Designing a nanobody against a KEOPS complex subunit

The target is a subunit of the KEOPS complex, or possibly one domain of it, from an unclassified Candidatus Bathyarchaeota archaeon.

Target sequence: MSLLHEAELRIRFEDRLKAEAILKALEPDNKTAPEGLTVEGYVSDSTLVVRVRTSLGVGTLLNTLDDLIICLSTADRCISDAVQSRSDSS

The starting binder is a 126-residue nanobody: QVQLVESGGGLVQAGGSLRLSCAASGRTSILYYMGWFRQAQGKEREFVATINLDDGEPYYTNSVKGRFTISRDDATNTVYLQMNSLKPEDTAIYYCAASPFEVAGLAPKESLYHYWGQGTQVTVSS

The predicted pose of the binder on its target:
Amino acid sequence: MSLLHEAELRIRFEDRLKAEAILKALEPDNKTAPEGLTVEGYVSDSTLVVRVRTSLGVGTLLNTLDDLIICLSTADRCISDAVQSRSDSS
Amino acid sequence: QVQLVESGGGLVQAGGSLRLSCAASGRTSILYYMGWFRQAQGKEREFVATINLDDGEPYYTNSVKGRFTISRDDATNTVYLQMNSLKPEDTAIYYCAASPFEVAGLAPKESLYHYWGQGTQVTVSS
């Protein structure tokens, strides 16, 4: 029986629609997730909550959190850029 | 985006005190933590102190507990680091850092801090 590690990452946004868009962009392909690692997200108000659970050790937990931070920051930038591009149309 | 501006660094004698300030502007409503990291010449950057902006709970690295106090002014989005009983080993560039992420138990983890100031030098002479 492996020791289960878990963490809950929270990130706040200006509004729910942005949080929902980021969640959709983040949703992992379960077929590519290694056995013993789960990443699940949901939106509460305008906060995205991501729960990471793993039996693969605390190092895996921390690396997954680092990857999530990069992914969330990248997705936030991409969505903001797309909105600006659309607002340029008449 | 969030901009962080530090002030209050300088030269001080051992045993003296100094107060650092960090003013945040921009998307400040999304921040969970604001705090301080430091980097001495030839060393890796290390966590000093941070404060949870929701509940005001402070976190300190062991070597500064009892000597440094972190506090905040919500009205001005400013965080302060009061540094007392300074030692030569406190000499470093002090960086203000802010995190839009919250992870319980990992407030000192540097990778959570997405926004960084340019740093302010603190020099403690013997």

The site spans a target strand from A7 to R12, the loop residues F13 and E14, and helical surface that includes K18, L62, L65, D66, I69, L72, S73, D76 and S80. Numbering runs sequentially along each chain, not by an antibody scheme. Every structure and outcome here is predicted, and none is measured. Substitutions are always in the binder, and each mutant is compared with the reference, the best design so far.

1. What happens with I30N, in CDR1, where isoleucine rests against the target's R12 and F13? Predicted binding is improved, and this mutant becomes the reference. Asparagine stays against R12 but leaves F13. A polar group may suit this spot, though the contacts alone do not explain the gain.

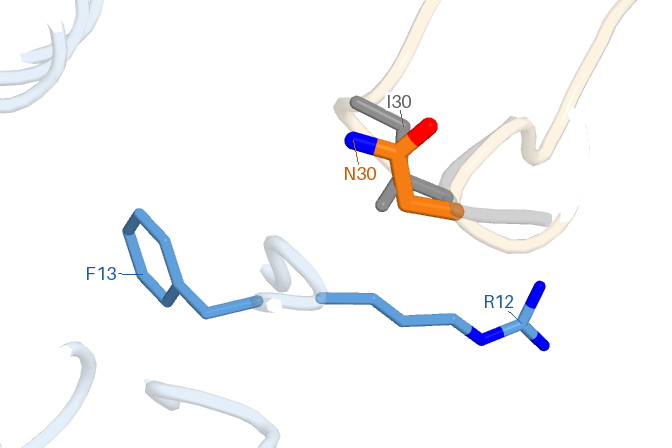
I30N near target R12 and F13, with the old side chain gray, the new one orange and target residues blue, as in all close-ups. Each close-up shows one of several predicted models, with close polar atoms joined by dashes; the discussion ignores those that don't recur across predictions.

2. And H114Q, in CDR3, where histidine only grazes the target's S73? Predicted affinity is higher, so Q114 is carried forward. Glutamine forms a hydrogen bond to S73, probably because its flexible amide reaches the hydroxyl more easily than a ring does. Binder R27 also comes near the like-charged target K18.

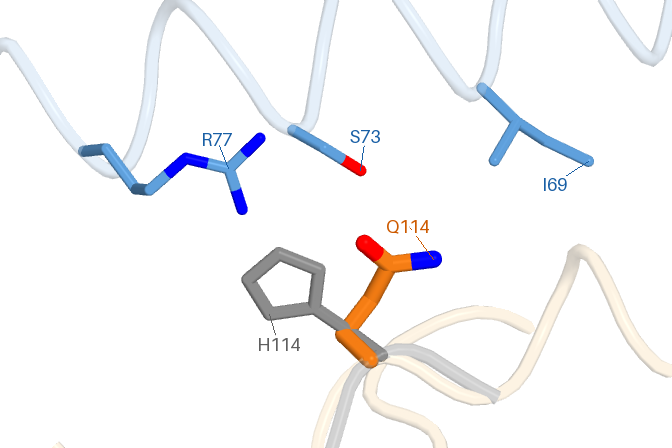
H114Q with target I69, S73 and R77.

3. What of D54S, F101N and S111R together? In CDR2, D54 forms a salt bridge with target R12; in CDR3, F101 lies against target L9, I11, I69 and L72, and S111 hydrogen-bonds to D66. Predicted binding is greatly reduced, and the reference stands. The model cannot place this mutant reliably. Losing both a charge pair and a large hydrophobic group could explain that, but no one substitution can be blamed.

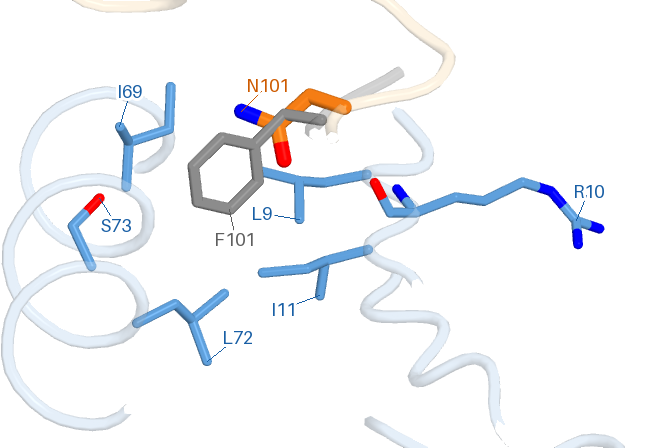
F101N, laid onto the earlier design's pose, with target L9, I11, I69 and L72.

4. How does the combination N30I, Y32L and N52G fare? N30 touches target R12, Y32 lies along R10, I11 and R12, and N52, in CDR2, has no lasting contact. This mutant is expected to be a stronger binder and becomes the reference. The restored I30 touches R12, F13 and E14, L32 touches only R12, and G52 stays clear of the target. Binder P100 gains a backbone hydrogen bond with R12 and E102 settles against R10, while L106 eases away from L62. Smaller side chains may let CDR3 approach the strand, but the credit belongs to the set.

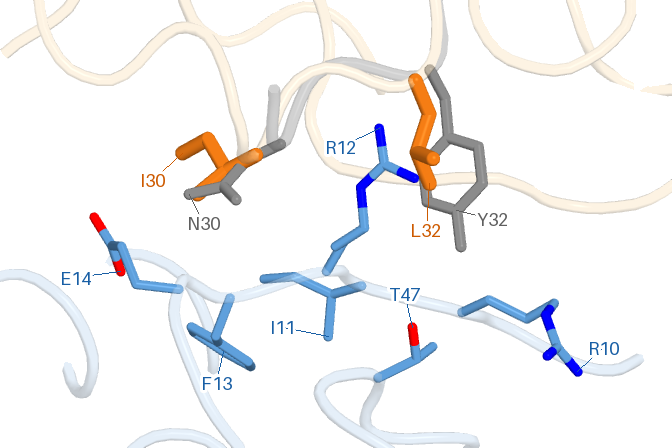
N30I and Y32L along target R10, I11, R12, F13 and E14.

5. What does L106K do, given that this CDR3 leucine now just brushes the target's L62 and L65? Predicted affinity is lower. Lysine finds no lasting partner, and binder E102 loses its packing on R10, though P100 picks up I11. Even light contact with these leucines may be useful, and a charged side chain suits them poorly.

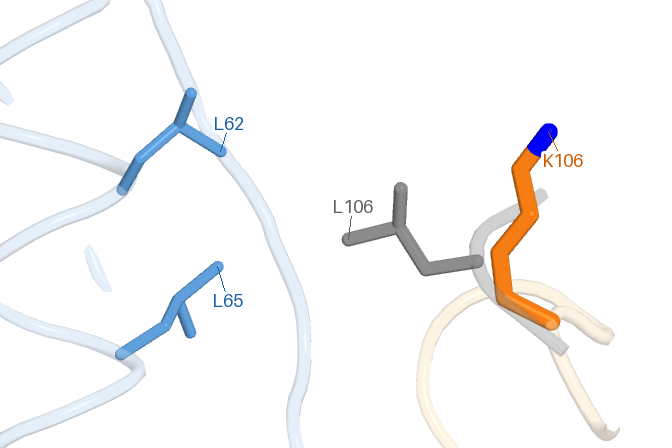
L106K beside target L62 and L65.

6. What about L106V, a smaller hydrophobic residue in place of the leucine that skims L62 and L65? This mutant is expected to be a weaker binder. Valine makes no lasting contact either, and P100 again touches I11. Charge therefore cannot explain both results; the position seems to need reach as well as hydrophobic character.

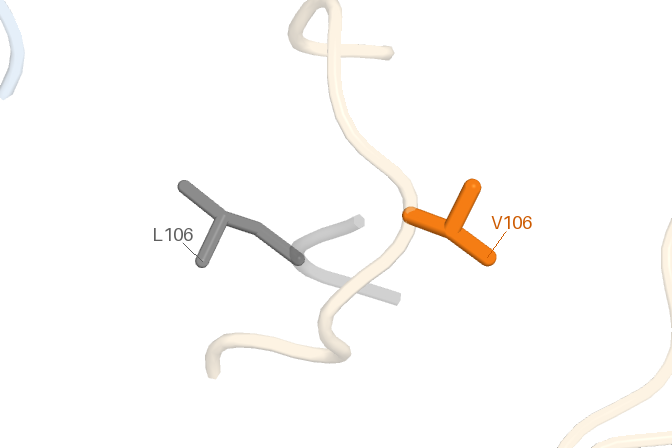
L106V, with the old binder laid onto the new pose and no target residue close enough to draw.

7. What follows from L31W, at a CDR1 residue whose backbone hydrogen-bonds to target R12? Predicted binding is sharply reduced. That bond survives and binder P100 gains contact with I11, so the contacts do not account for the loss. The bulky ring may be hard to fit within the nanobody's own loops.

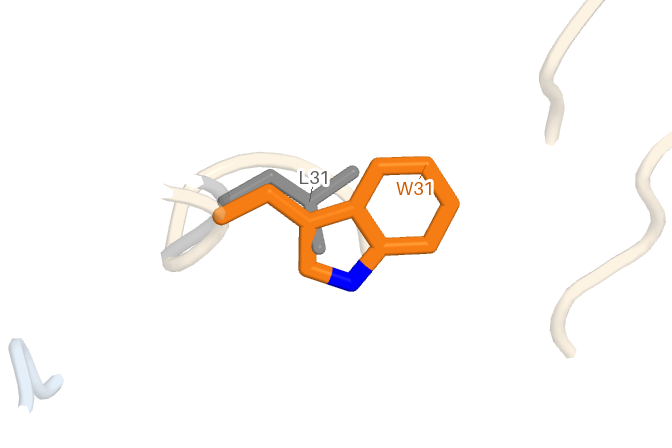
L31W, with no target residue close enough to draw.

8. Binder S29, in CDR1, also makes a backbone hydrogen bond to R12, so what does S29D bring? Predicted affinity is lower. Aspartate hardly meets R12, the hydrogen bond is gone, and binder I30 loses contact with E14. Repulsion from the acidic E14 may shift the loop, or serine's small size may be what matters.

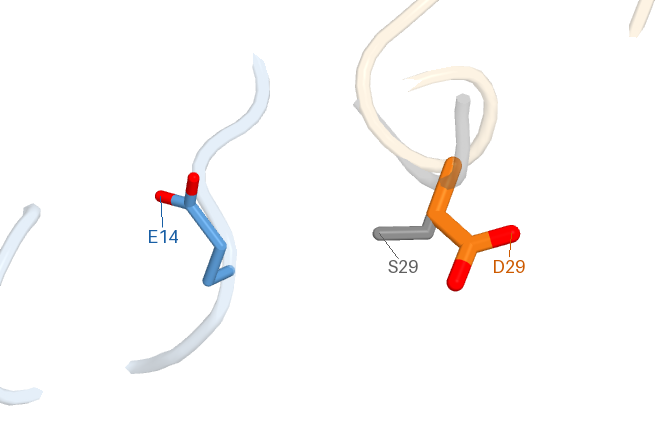
S29D near target E14.

9. Does L32I make a difference, where leucine leans on the target's R12? Predicted binding is essentially unchanged, and the reference keeps L32. Isoleucine leans on R12 too, although binder L112 loses contact with I69. Either shape of this mid-sized hydrophobic side chain seems to serve.

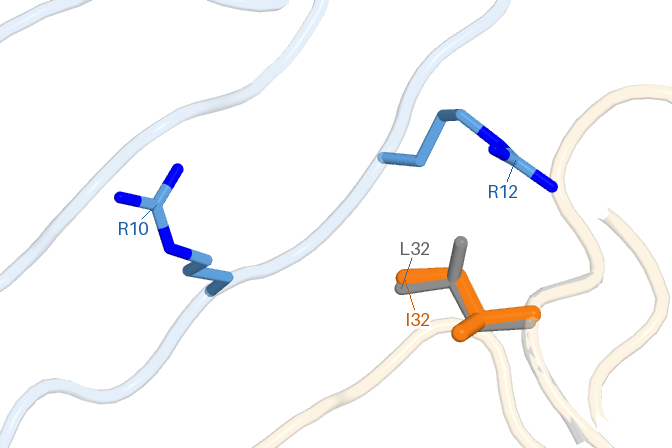
L32I with target R10 and R12.

10. And L32G, which removes the side chain lying against R12? A weaker binder is expected. Glycine does not engage the target, and the I30 contact with E14, the P100 bond with R12 and the E102 packing on R10 all disappear, while L106 returns to L62. A side chain here probably helps seat both loops along the strand.

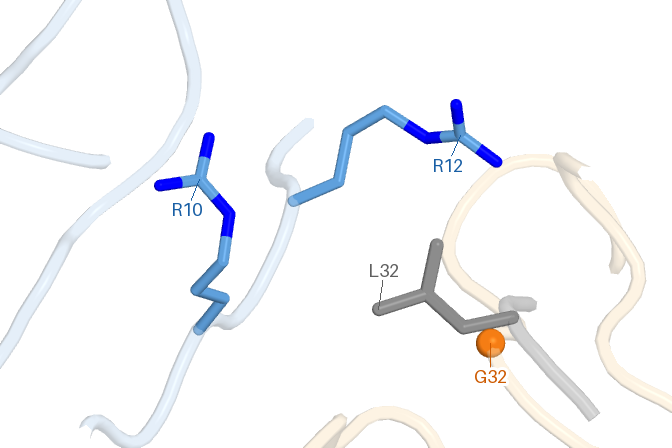
L32G with target R10 and R12.

11. What comes of R27W, in CDR1, where arginine forms salt bridges with the target's E14 and D76 while sitting near the positive K18? Predicted affinity is much lower. Tryptophan lies against E14 but cannot pair with either charge, and binder L31 loses its bond to R12 and E102 its packing on R10. The salt bridges appear to outweigh any repulsion from K18.

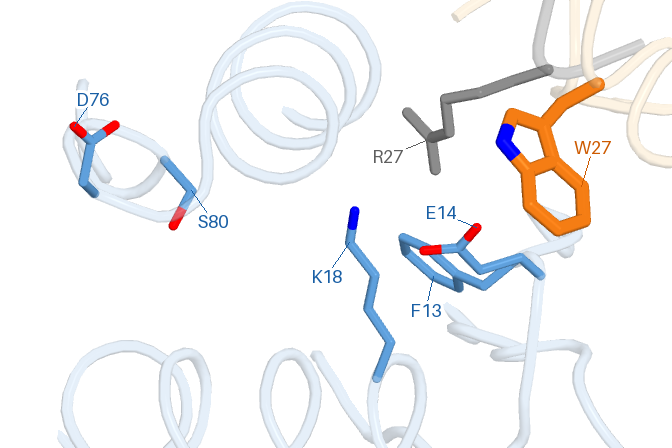
R27W among target F13, E14, K18, D76 and S80.

12. How does F101I fare in the hydrophobic patch of target L9, I11, I69 and L72 that phenylalanine covers? This mutant is expected to be a far weaker binder. Isoleucine keeps L9, I11 and I69 but no longer reaches L72. Hydrophobicity alone seems insufficient; the long, flat ring probably fills the space between strand and helix better.

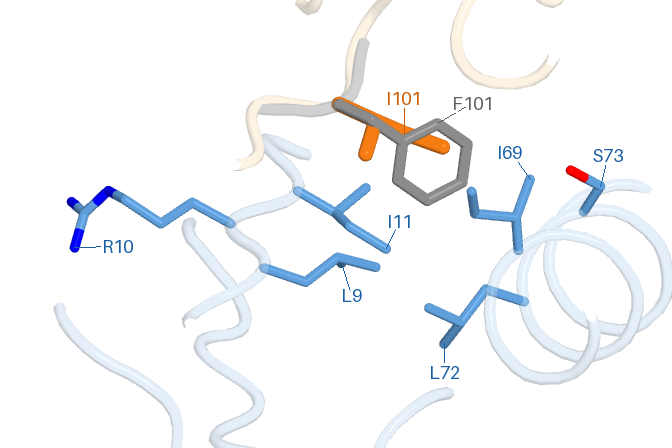
F101I with target L9, I11, I69 and L72.

13. What if S29M, D54W and L112A are combined? S29 and D54 hold target R12 by a backbone hydrogen bond and a salt bridge, respectively, and L112, in CDR3, rests on I69. Predicted binding is greatly reduced, and no trustworthy arrangement of the complex emerges. Added bulk, the lost charge and the trimmed leucine could all contribute, and their effects cannot be separated.

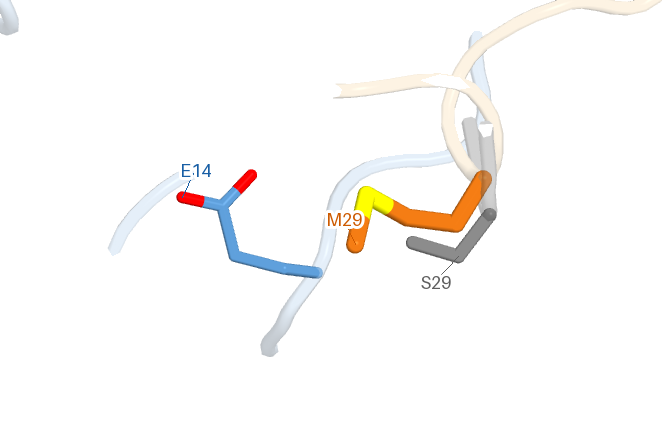
S29M near target E14.

14. What is the effect of P100V, at the CDR3 proline that shares a backbone hydrogen bond with target R12? Predicted affinity is far lower. Valine keeps that bond and touches I11. Binder A104 gains a backbone bond with E8, R27 packs against E14 and L106 against L62, but I30 leaves R12 and Q114 loses its bond to S73. Proline's rigidity may hold the loop in a shape that the added contacts cannot make up for.

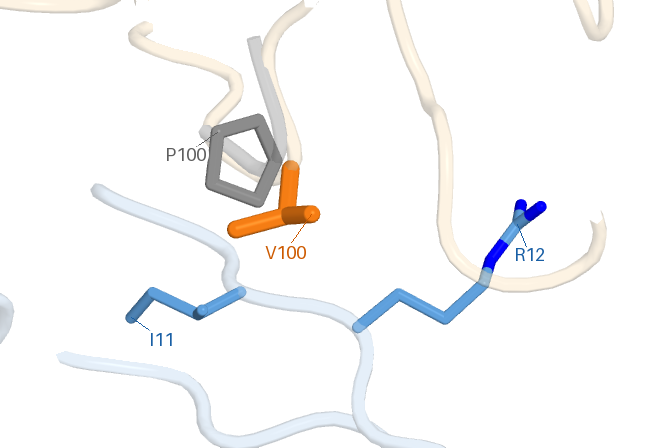
P100V beside target I11 and R12.

15. What about the chemically modest R27K and F101Y, together with E102T? R27 pairs with target E14 and D76, F101 covers the hydrophobic patch, and E102 lies against R10 and shares a backbone hydrogen bond with it. A much weaker binder is expected, and its position on the target is uncertain. Lysine's shorter reach, a hydroxyl in a nonpolar patch and the loss of an acid beside R10 are all possible causes, none tested alone.

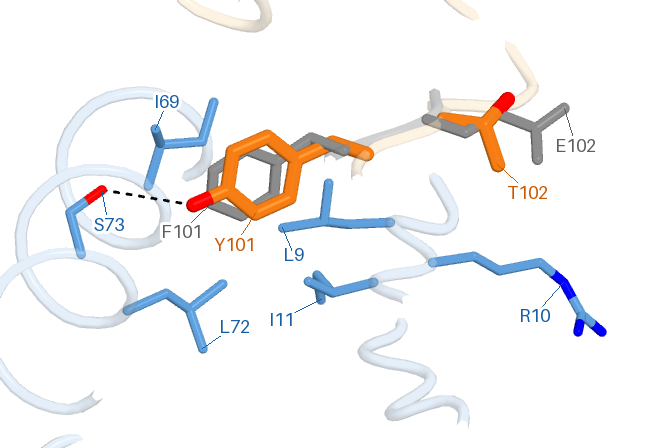
F101Y and E102T with target L9, R10, I11, I69 and L72.

16. How does R27N do, putting a small polar residue where arginine bridges target E14 and D76? Predicted binding is reduced. Asparagine only grazes E14, and binder S111 loses its bond to D66, while F101 gains contact with S73. As with tryptophan, the missing positive charge is the likely cost, though the smaller residue is penalized less.

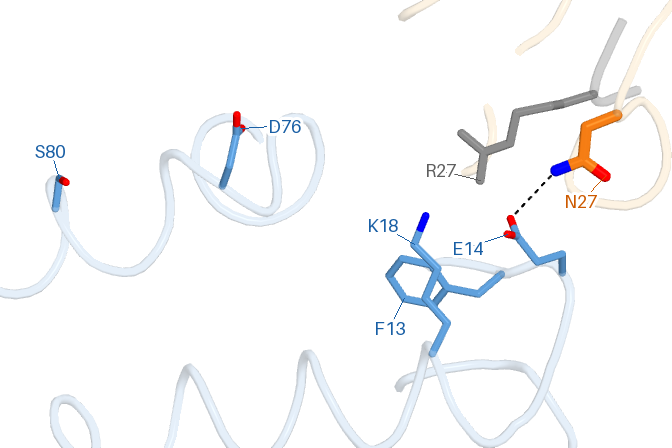
R27N among target F13, E14, K18, D76 and S80.

17. What does the uncharged S29V do to the serine's backbone hydrogen bond with target R12, and to the design? Predicted affinity is much lower. Valine has no lasting contact, binder L31 also loses its bond to R12, and R27 moves away from D76 and K18. Since aspartate loses the serine's bond as well, CDR1 probably relies on this small residue to keep its shape.

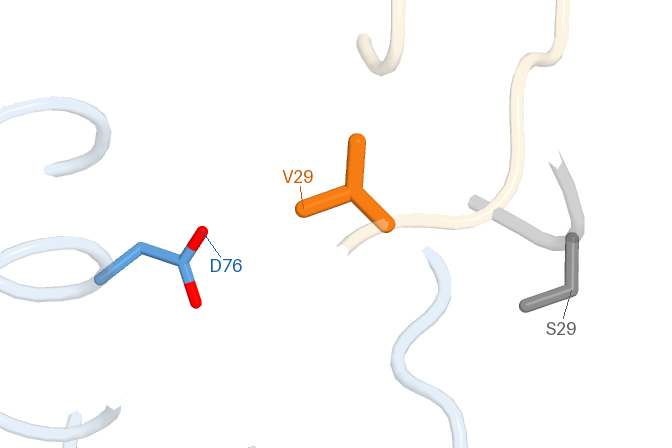
S29V, with the old binder laid onto the new pose, and target D76.

The best design overall is mutant 4, which differs from the start by Y32L, N52G and H114Q. Its modelled interface is confident, and its predicted binding is greatly improved over the start.

Final sequence: QVQLVESGGGLVQAGGSLRLSCAASGRTSILLYMGWFRQAQGKEREFVATIGLDDGEPYYTNSVKGRFTISRDDATNTVYLQMNSLKPEDTAIYYCAASPFEVAGLAPKESLYQYWGQGTQVTVSS

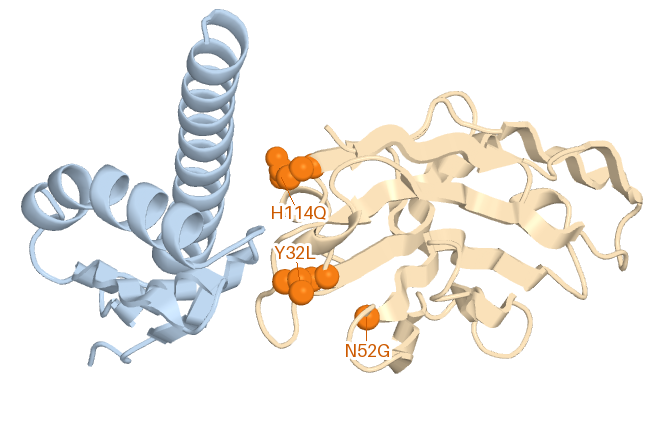
The final complex, with the target pale blue, the binder pale orange and the side chains that differ from the start as orange spheres.

The predictions favor a binder that follows the target's strand, with backbone hydrogen bonds from S29, L31 and P100 to R12 and from E102 to R10. They favor phenylalanine at 101 to cover the patch between strand and helix, arginine at 27 for the target's E14 and D76, and glutamine at 114 for S73. The loops do best with serine at 29, proline at 100, leucine or isoleucine at 32, and leucine at 31 and 106. Position 30 appears to accept either isoleucine or asparagine.

The modelled interface also pairs binder D54 with target R12, K109 and S111 with D66, V103 with L9, and L112 with I69, though none of these positions is tested alone. The predictions argue most strongly against tryptophan at 27 or 31, valine at 29 or 100, and isoleucine at 101. They also disfavor asparagine at 27, aspartate at 29, glycine at 32, and a charged or shorter residue at 106.